Designing a minibinder against a Mesorhizobium MIR domain-containing protein

The target was a MIR domain-containing protein from an unclassified Mesorhizobium.

Target sequence, possibly a single domain of the protein: MANFKVETMEGDAVLKSTEVQSNSDVQAAKSAATRPVEPGRAGNGSWLRVTHIASGRTSEFLFA

Starting binder sequence: DIVDEIVKELKEKGLEDFDAYDIIDMLEEMGLSDENKASIYIKVAESIGGIDVLLSFLYRVDNPSVKKVLQEKYDELKRQQ

This is the structural model for those sequences.
């Protein structure tokens, strides 16, 4: 289990931030999201940014 | 079999205490063949979170040979949903 910060993004703006414990960034994203998500980079619009807090590594998720 | 031995060792240490980044960091340091590494990723994913953990490995792993095997397994599991 690790701590992940899940940020709801609109373009470059952070609209909402939460912290969850999970075994992976995908699990963290899915646990915080209210809609289905998948890994992928959004050019604009709504997306999720997940940060593995211990390492600072980030992952990006699109709404499916 | 080196794959089974490594998976057994991880299970004995408590797989639920590791996250996907811990597993990636450990395996990439071991000098394993691409085939053995992919097998371990798949078995670990099955143990701690299934398809979501597998997807995390697939997203994070850069080695094309390993990534191909993980992608094939991911596609298989998606078809079963």
């Amino acid at each position: 289990m690790a701590n992940f910060k899940v940020e709801t993004m609109e373009g470059d703006a952070v609209l909402k931030s939460t912290e969850v414990q999970s075994n992976s960034d995908v699990q963290a994203a899915k646990s915080a999201a209210t809609r289905p998500v998948e890994p992928g980079r959004a050019g604009n619009g709504s997306w999720l940014r997940v940060t593995h807090i211990a390492s600072g590594r980030t992952s990006e998720f699109l709404f499916a | 079999d080196i794959v089974d031995e490594i998976v057994k060792e991880l299970k004995e240490k408590g797989l639920e205490d590791f996250d996907a980044y811990d597993i990636i960091d450990m395996l990439e340091e071991m000098g394993l063949s691409d085939e053995n590494k992919a097998s371990i990723y798949i078995k670990v994913a099955e143990s701690i979170g299934g398809i979501d953990v597998l997807l995390s490995f697939l997203y994070r792993v850069d080695n094309p040979s390993v990534k191909k095997v993980l992608q094939e397994k991911y596609d298989e599991l998606k078809r079963q949903q």

All structures were computer models, and every effect on binding was predicted from them rather than measured.

Candidate 1. The edit D19R replaced a binder loop aspartate that lay against the target's Ala2, Asn23 and His52 and hydrogen bonded to that histidine. The candidate ranked lower than the starting design, which remained the current lead. It could not be placed reliably on the target, so its contacts were unknown. Arginine may have been too long for a space that had held a short polar side chain.

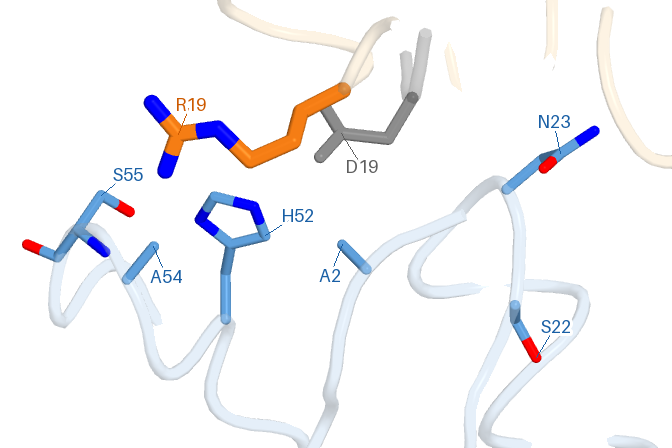
D19R overlaid on the earlier pose near target Ala2, Asn23 and His52, with the old side chain in gray, the new one in orange and target residues in blue. Throughout, dashed lines are the polar contacts of just the one model drawn; the description keeps to bonds found in a majority of the models.

Candidate 2. In the binder's fourth helix, D52H changed an aspartate that touched target Val26 and Lys30 and formed a salt bridge with the lysine. The result was a poorer predicted binder. No dependable binding arrangement emerged, but histidine is bulkier and mostly neutral, so losing the charge partner for Lys30 was a plausible cause.

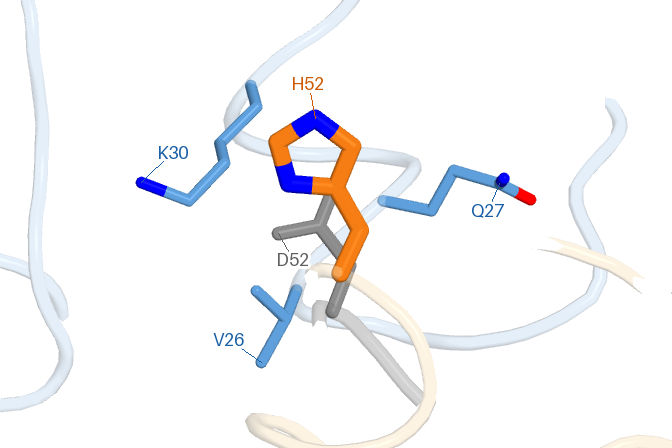
D52H beside target Val26, Gln27 and Lys30.

Candidate 3. K43E reversed the charge of a lysine in the binder's third helix that had no consistent contact with the target. The ranking was essentially unchanged, and the edit was not kept. Glutamate also stayed clear of the target, which probably explained why so drastic a chemical change mattered so little.

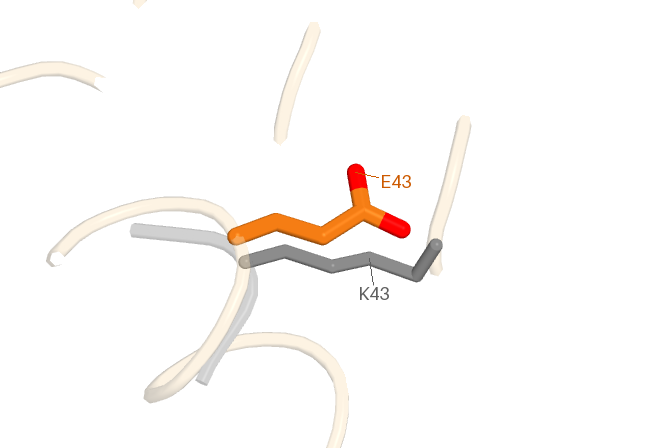
K43E on the binder, with no target residue near enough to draw.

Candidate 4. G49D added a side chain at a binder loop glycine that only grazed target Gln27. This candidate ranked below the current lead. Its position on the target was uncertain, leaving no contacts to interpret. Glycine fits tight spaces and permits backbone angles that other residues find difficult, so aspartate may have crowded or strained the loop.

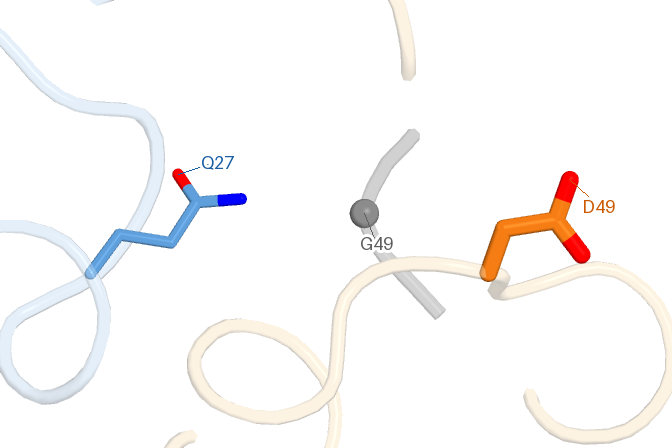
G49D superimposed on the earlier pose, next to target Gln27.

Candidate 5. D19A trimmed binder Asp19, the neighbor of target Ala2, Asn23 and His52, to a methyl side chain. Predicted binding was poorer, and the aspartate stayed. The model settled on no trustworthy placement. Since alanine was unlikely to crowd anything, the result suggested that this position needed more than a side chain small enough to fit.

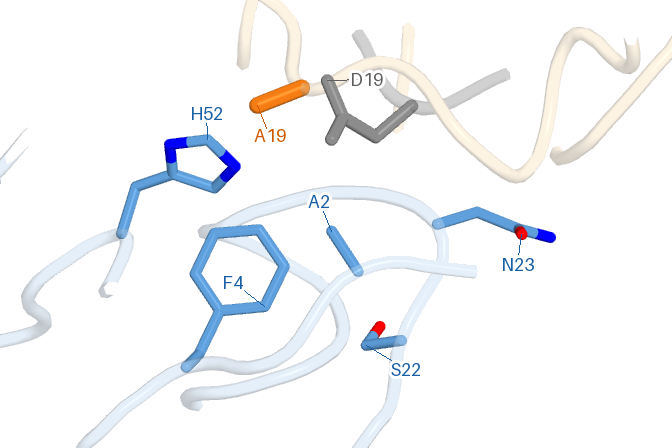
D19A among target Ala2, Phe4, Ser22, Asn23 and His52.

Candidate 6. D17E lengthened a binder loop aspartate that made only glancing contact with target Met1. It ranked about level with the current lead and was set aside. Glutamate brushed Met1 just as lightly, so the extra methylene group apparently brought the same charge within reach of nothing useful.

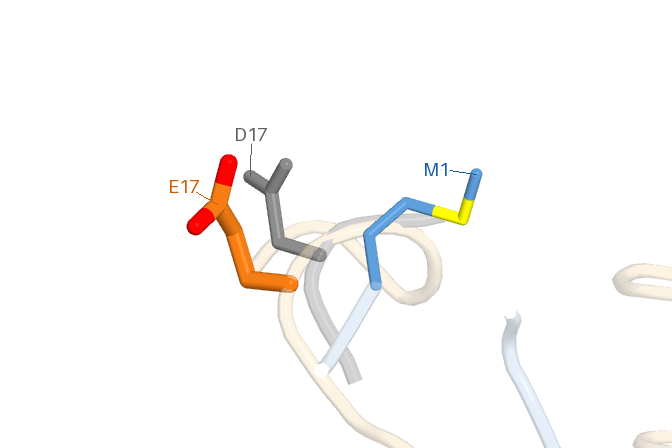
D17E near target Met1.

Candidate 7. D19L put a hydrophobic side chain where binder Asp19 had met target Ala2, Asn23 and His52. The candidate ranked lower. Its bound orientation was unresolved, so the reason could only be inferred. Leucine branches at the same point as aspartate but carries methyl groups in place of oxygens, which pointed to a need for polarity as well as a suitable shape.

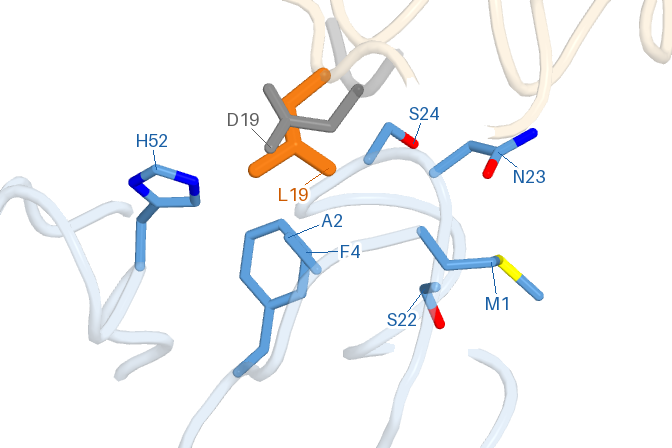
D19L laid onto the earlier pose, with target residues including Ala2, Asn23 and His52.

Candidate 8. Y21L altered the binder's second helix, where Tyr21 rested against target Phe4, His52 and Arg57 and hydrogen bonded to target Asp25 and Ser59. Leucine made a poorer predicted binder, so the starting design was still the current lead. No reliable complex was obtained. A flat aromatic ring can lie against other rings and arginine's planar end, and a shorter, branched leucine probably could not reproduce that fit.

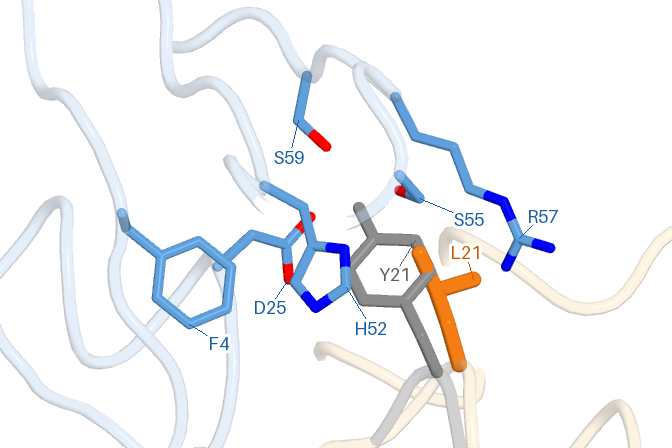
Y21L overlaid on the earlier pose amid target Phe4, Asp25, His52, Arg57 and Ser59.

Candidate 9. V53L enlarged a valine in the binder's fourth helix that lightly touched target Ser24 and Gln27. The ranking hardly moved, and valine was retained. Leucine skimmed target Asn23 and Ser24, while binder Ala20 lost its contact with Ser24 and binder Ser56 lost hydrogen bonds to target Ser24 and the Val26 backbone. Those interactions seemed to be dispensable.

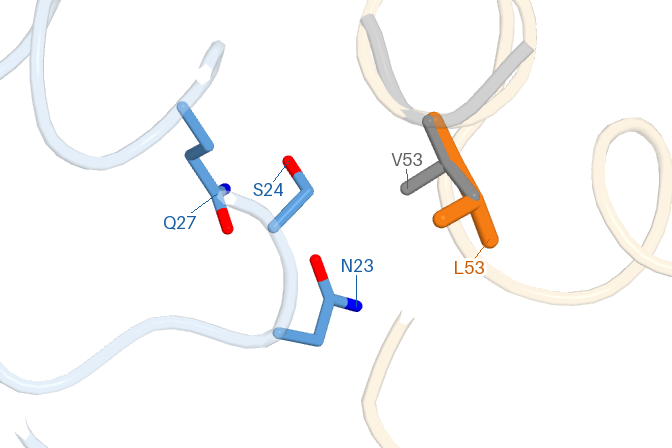
V53L alongside target Asn23, Ser24 and Gln27.

Candidate 10. Y21F removed the hydroxyl from binder Tyr21, which had hydrogen bonded to target Asp25 and Ser59 while its ring met Phe4, His52 and Arg57. This candidate ranked higher and became the current lead. Phenylalanine kept those ring contacts and also lay against target Asp25, without the hydrogen bonds. Taken with Y21L, this suggested that the ring was the valuable part. A hydroxyl must shed water to enter an interface, and its hydrogen bonds may not have repaid that cost.

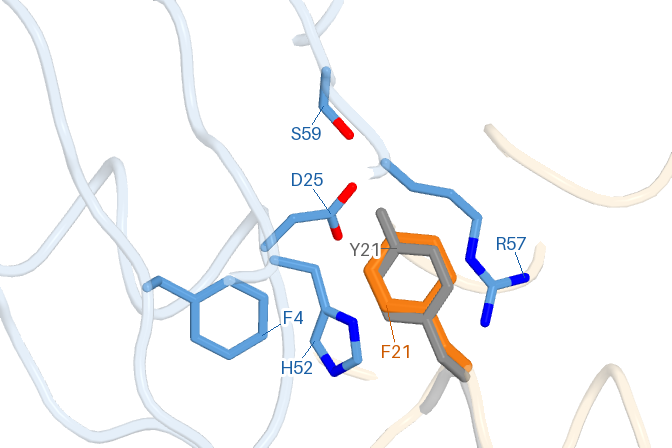
Y21F surrounded by target Phe4, Asp25, His52, Arg57 and Ser59.

Candidate 11. With Phe21 in place, R60H replaced an arginine in the binder's fourth helix that hydrogen bonded to target Ser59 and the backbone of Thr58. It was a far better predicted binder and took over as the current lead. Histidine hydrogen bonded to target Asp25 and Ser59. Elsewhere, binder Tyr59 traded contact with target Ser59 for Phe61, and binder Asp19 settled against target His52. The compact, less flexible histidine may have suited the polar groups that the Tyr21 hydroxyl once engaged, although R60H was never tested without Y21F.

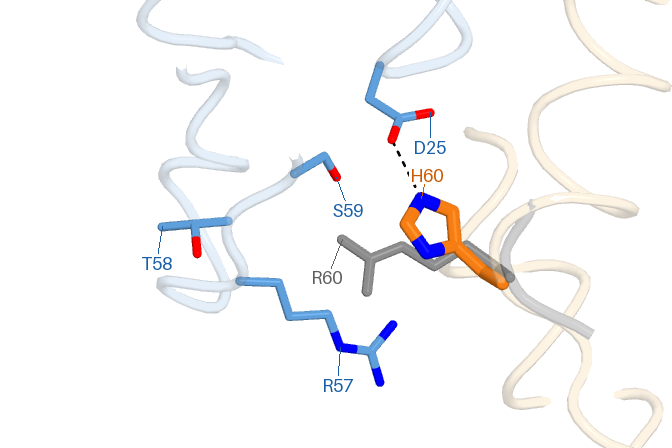
R60H with target Asp25, Arg57, Thr58 and Ser59.

Candidate 12. L55F introduced an aromatic ring in the binder's fourth helix, where Leu55 nestled against target Val26 and Pro39. The candidate ranked far lower than the current lead and was dropped. Phenylalanine touched the same residues, so the contacts alone did not explain the fall. One possibility was that this small hydrophobic patch accommodated leucine's shape much more easily than a larger, rigid ring.

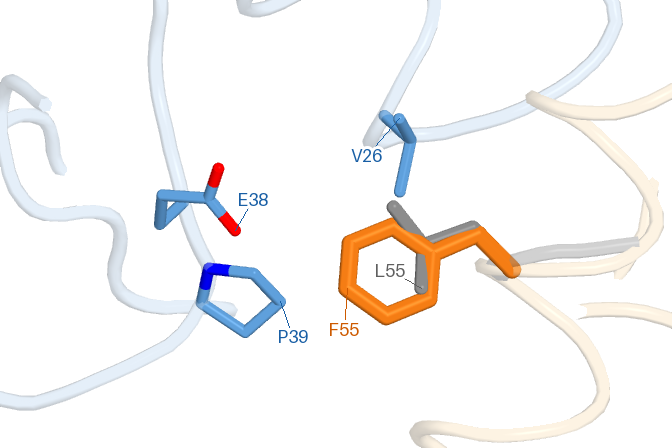
L55F near target Val26, Glu38 and Pro39.

Candidate 13. Y59L replaced binder Tyr59, which leaned on target Pro39 and Phe61 from the fourth helix and hydrogen bonded to the backbone of target Glu60. Predicted binding was about the same, and tyrosine stayed. Leucine kept only the Pro39 contact, and binder Ser56 lost its hydrogen bonds to target Ser24 and the Val26 backbone. Covering the proline may have been this position's main contribution.

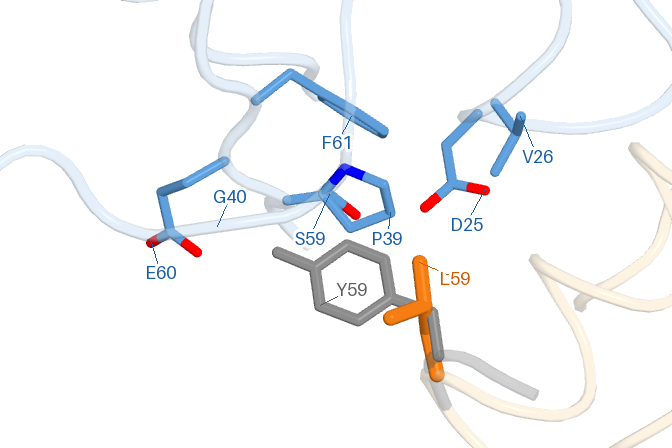
Y59L with target residues including Pro39, Glu60 and Phe61.

Candidate 14. D25Q neutralized the binder's own Asp25, a second-helix residue that formed a salt bridge with target Arg57. A poorer predicted binder resulted. Glutamine found no lasting partner, and contacts from binder Phe21 to target Asp25 and from binder Asp52 to target Gln27 disappeared. New backbone hydrogen bonds, from binder Glu16 to target Asn23 and binder Asp17 to target Met1, apparently did not compensate. The missing charge pair was the likeliest cause.

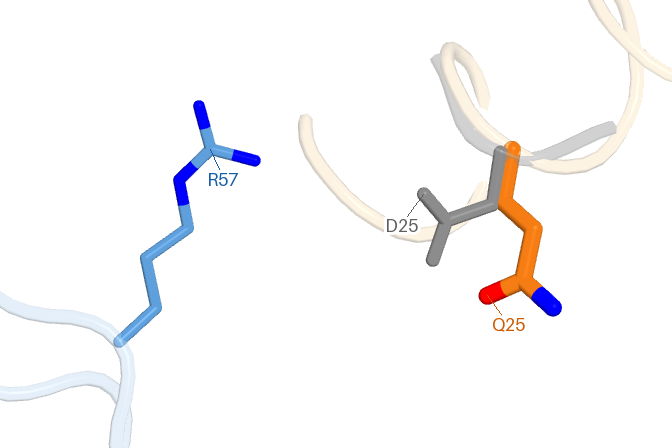
The binder edit D25Q beside target Arg57.

Candidate 15. D19N swapped the acid of binder Asp19 for an amide, at the site touching target Ala2 and Asn23 and hydrogen bonding to His52. It ranked on a par with the current lead and was not adopted. Asparagine stayed against Ala2 and Asn23 but lost the His52 interactions, while binder Ser56 gained contact with target Val26. Although tested on a later design than arginine, alanine and leucine, it suggested that aspartate's size and polarity mattered more than its charge or that particular hydrogen bond.

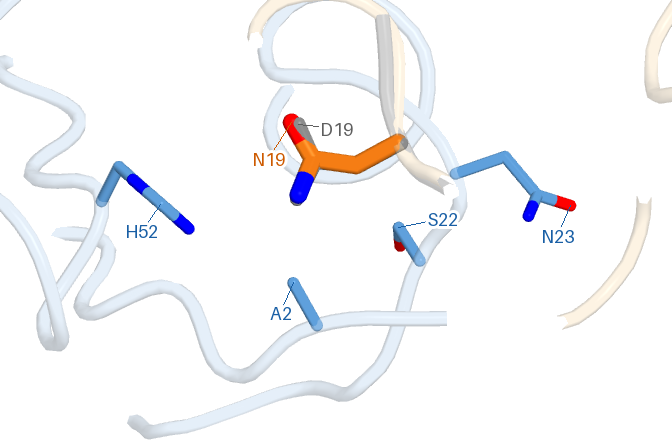
D19N among target Ala2, Ser22, Asn23 and His52.

Candidate 16. V53T exchanged a methyl for a hydroxyl on binder Val53, which sat at the fringe of target Asn23, Ser24 and Gln27. The candidate ranked higher and became the current lead. Threonine only brushed Asn23 and Ser24, while binder Ser56 came to rest against target Val26 and gave up its hydrogen bonds to Ser24 and the Val26 backbone. Each of those Ser56 changes had also appeared in candidates with unchanged rankings, so they did not explain the gain. Perhaps a polar residue of valine's shape better suited this polar edge.

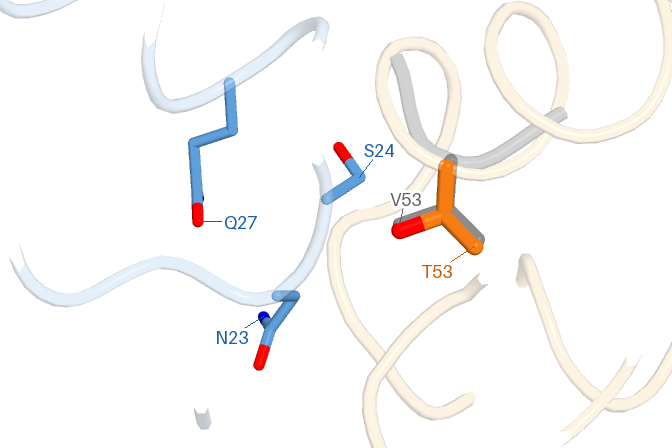
V53T next to target Asn23, Ser24 and Gln27.

Candidate 17. I40T placed a smaller, more polar residue in the binder's third helix, where Ile40 had no persistent target contact. The candidate was neither a better nor a poorer predicted binder, and isoleucine was kept. Threonine likewise made no stable contact, consistent with a position outside the interface.

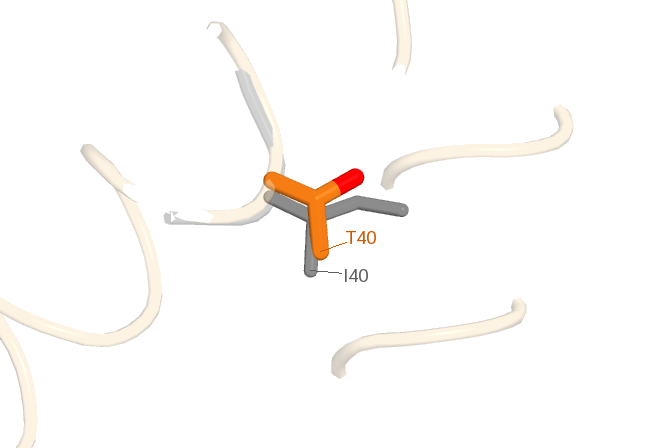
I40T on the binder, with no target residue within drawing range.

Candidate 18. S65N changed a serine in the binder's fifth helix that did not steadily engage the target. The ranking stayed much the same, and the current lead stood. Asparagine found no regular partner either, so this exchange of polar residues probably left the interface undisturbed.

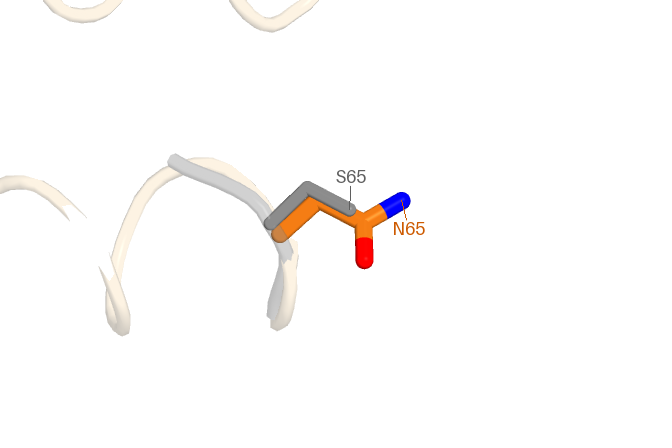
S65N on the binder, with no target residue close enough to show.

The best design was candidate 16, carrying Y21F+V53T+R60H. It ranked far higher than the starting design, and its interface was predicted with confidence.

Final binder sequence: DIVDEIVKELKEKGLEDFDAFDIIDMLEEMGLSDENKASIYIKVAESIGGIDTLLSFLYHVDNPSVKKVLQEKYDELKRQQ

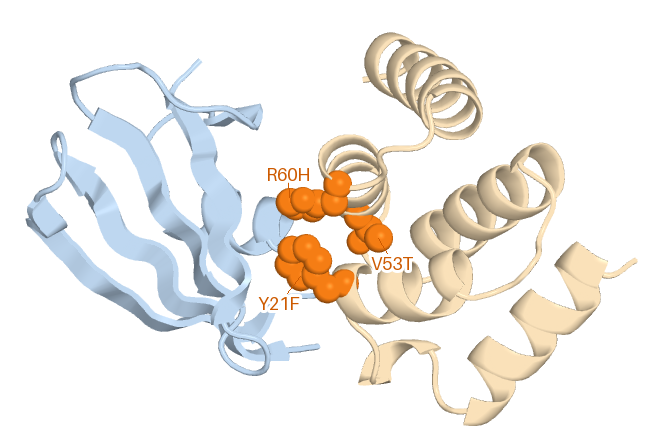
The whole final complex, with the target in pale blue, the binder in pale orange and the side chains of Y21F+V53T+R60H as orange spheres.

Overall, the predictions favored a binder that engaged this target through two regions. In the first, the backbone of binder Glu16, Phe18 and Ala20 hydrogen bonded to the target's backbone at Met1 or Asn23. Binder position 19 called for a short polar side chain, aspartate or asparagine. Position 21 favored an aromatic ring, preferably phenylalanine, against target Phe4, His52 and Arg57, and position 25 favored an acid to pair with that arginine.

The second region was the binder's fourth helix. There the predictions favored Asp52 opposite target Lys30, threonine at position 53, Leu55 against target Val26 and Pro39, and especially His60, which hydrogen bonded to target Asp25 and Ser59. Binder Ser56 also bonded to target Asp25 but was never varied, and position 59 accepted either tyrosine or leucine over target Pro39.

The predictions argued against arginine, alanine or leucine at binder position 19, leucine at 21, aspartate in place of Gly49, the loss of either salt bridge and, most strongly, phenylalanine at 55. The edits tried at binder positions 17, 40, 43 and 65, at or beyond the edge of the interface, offered no predicted advantage.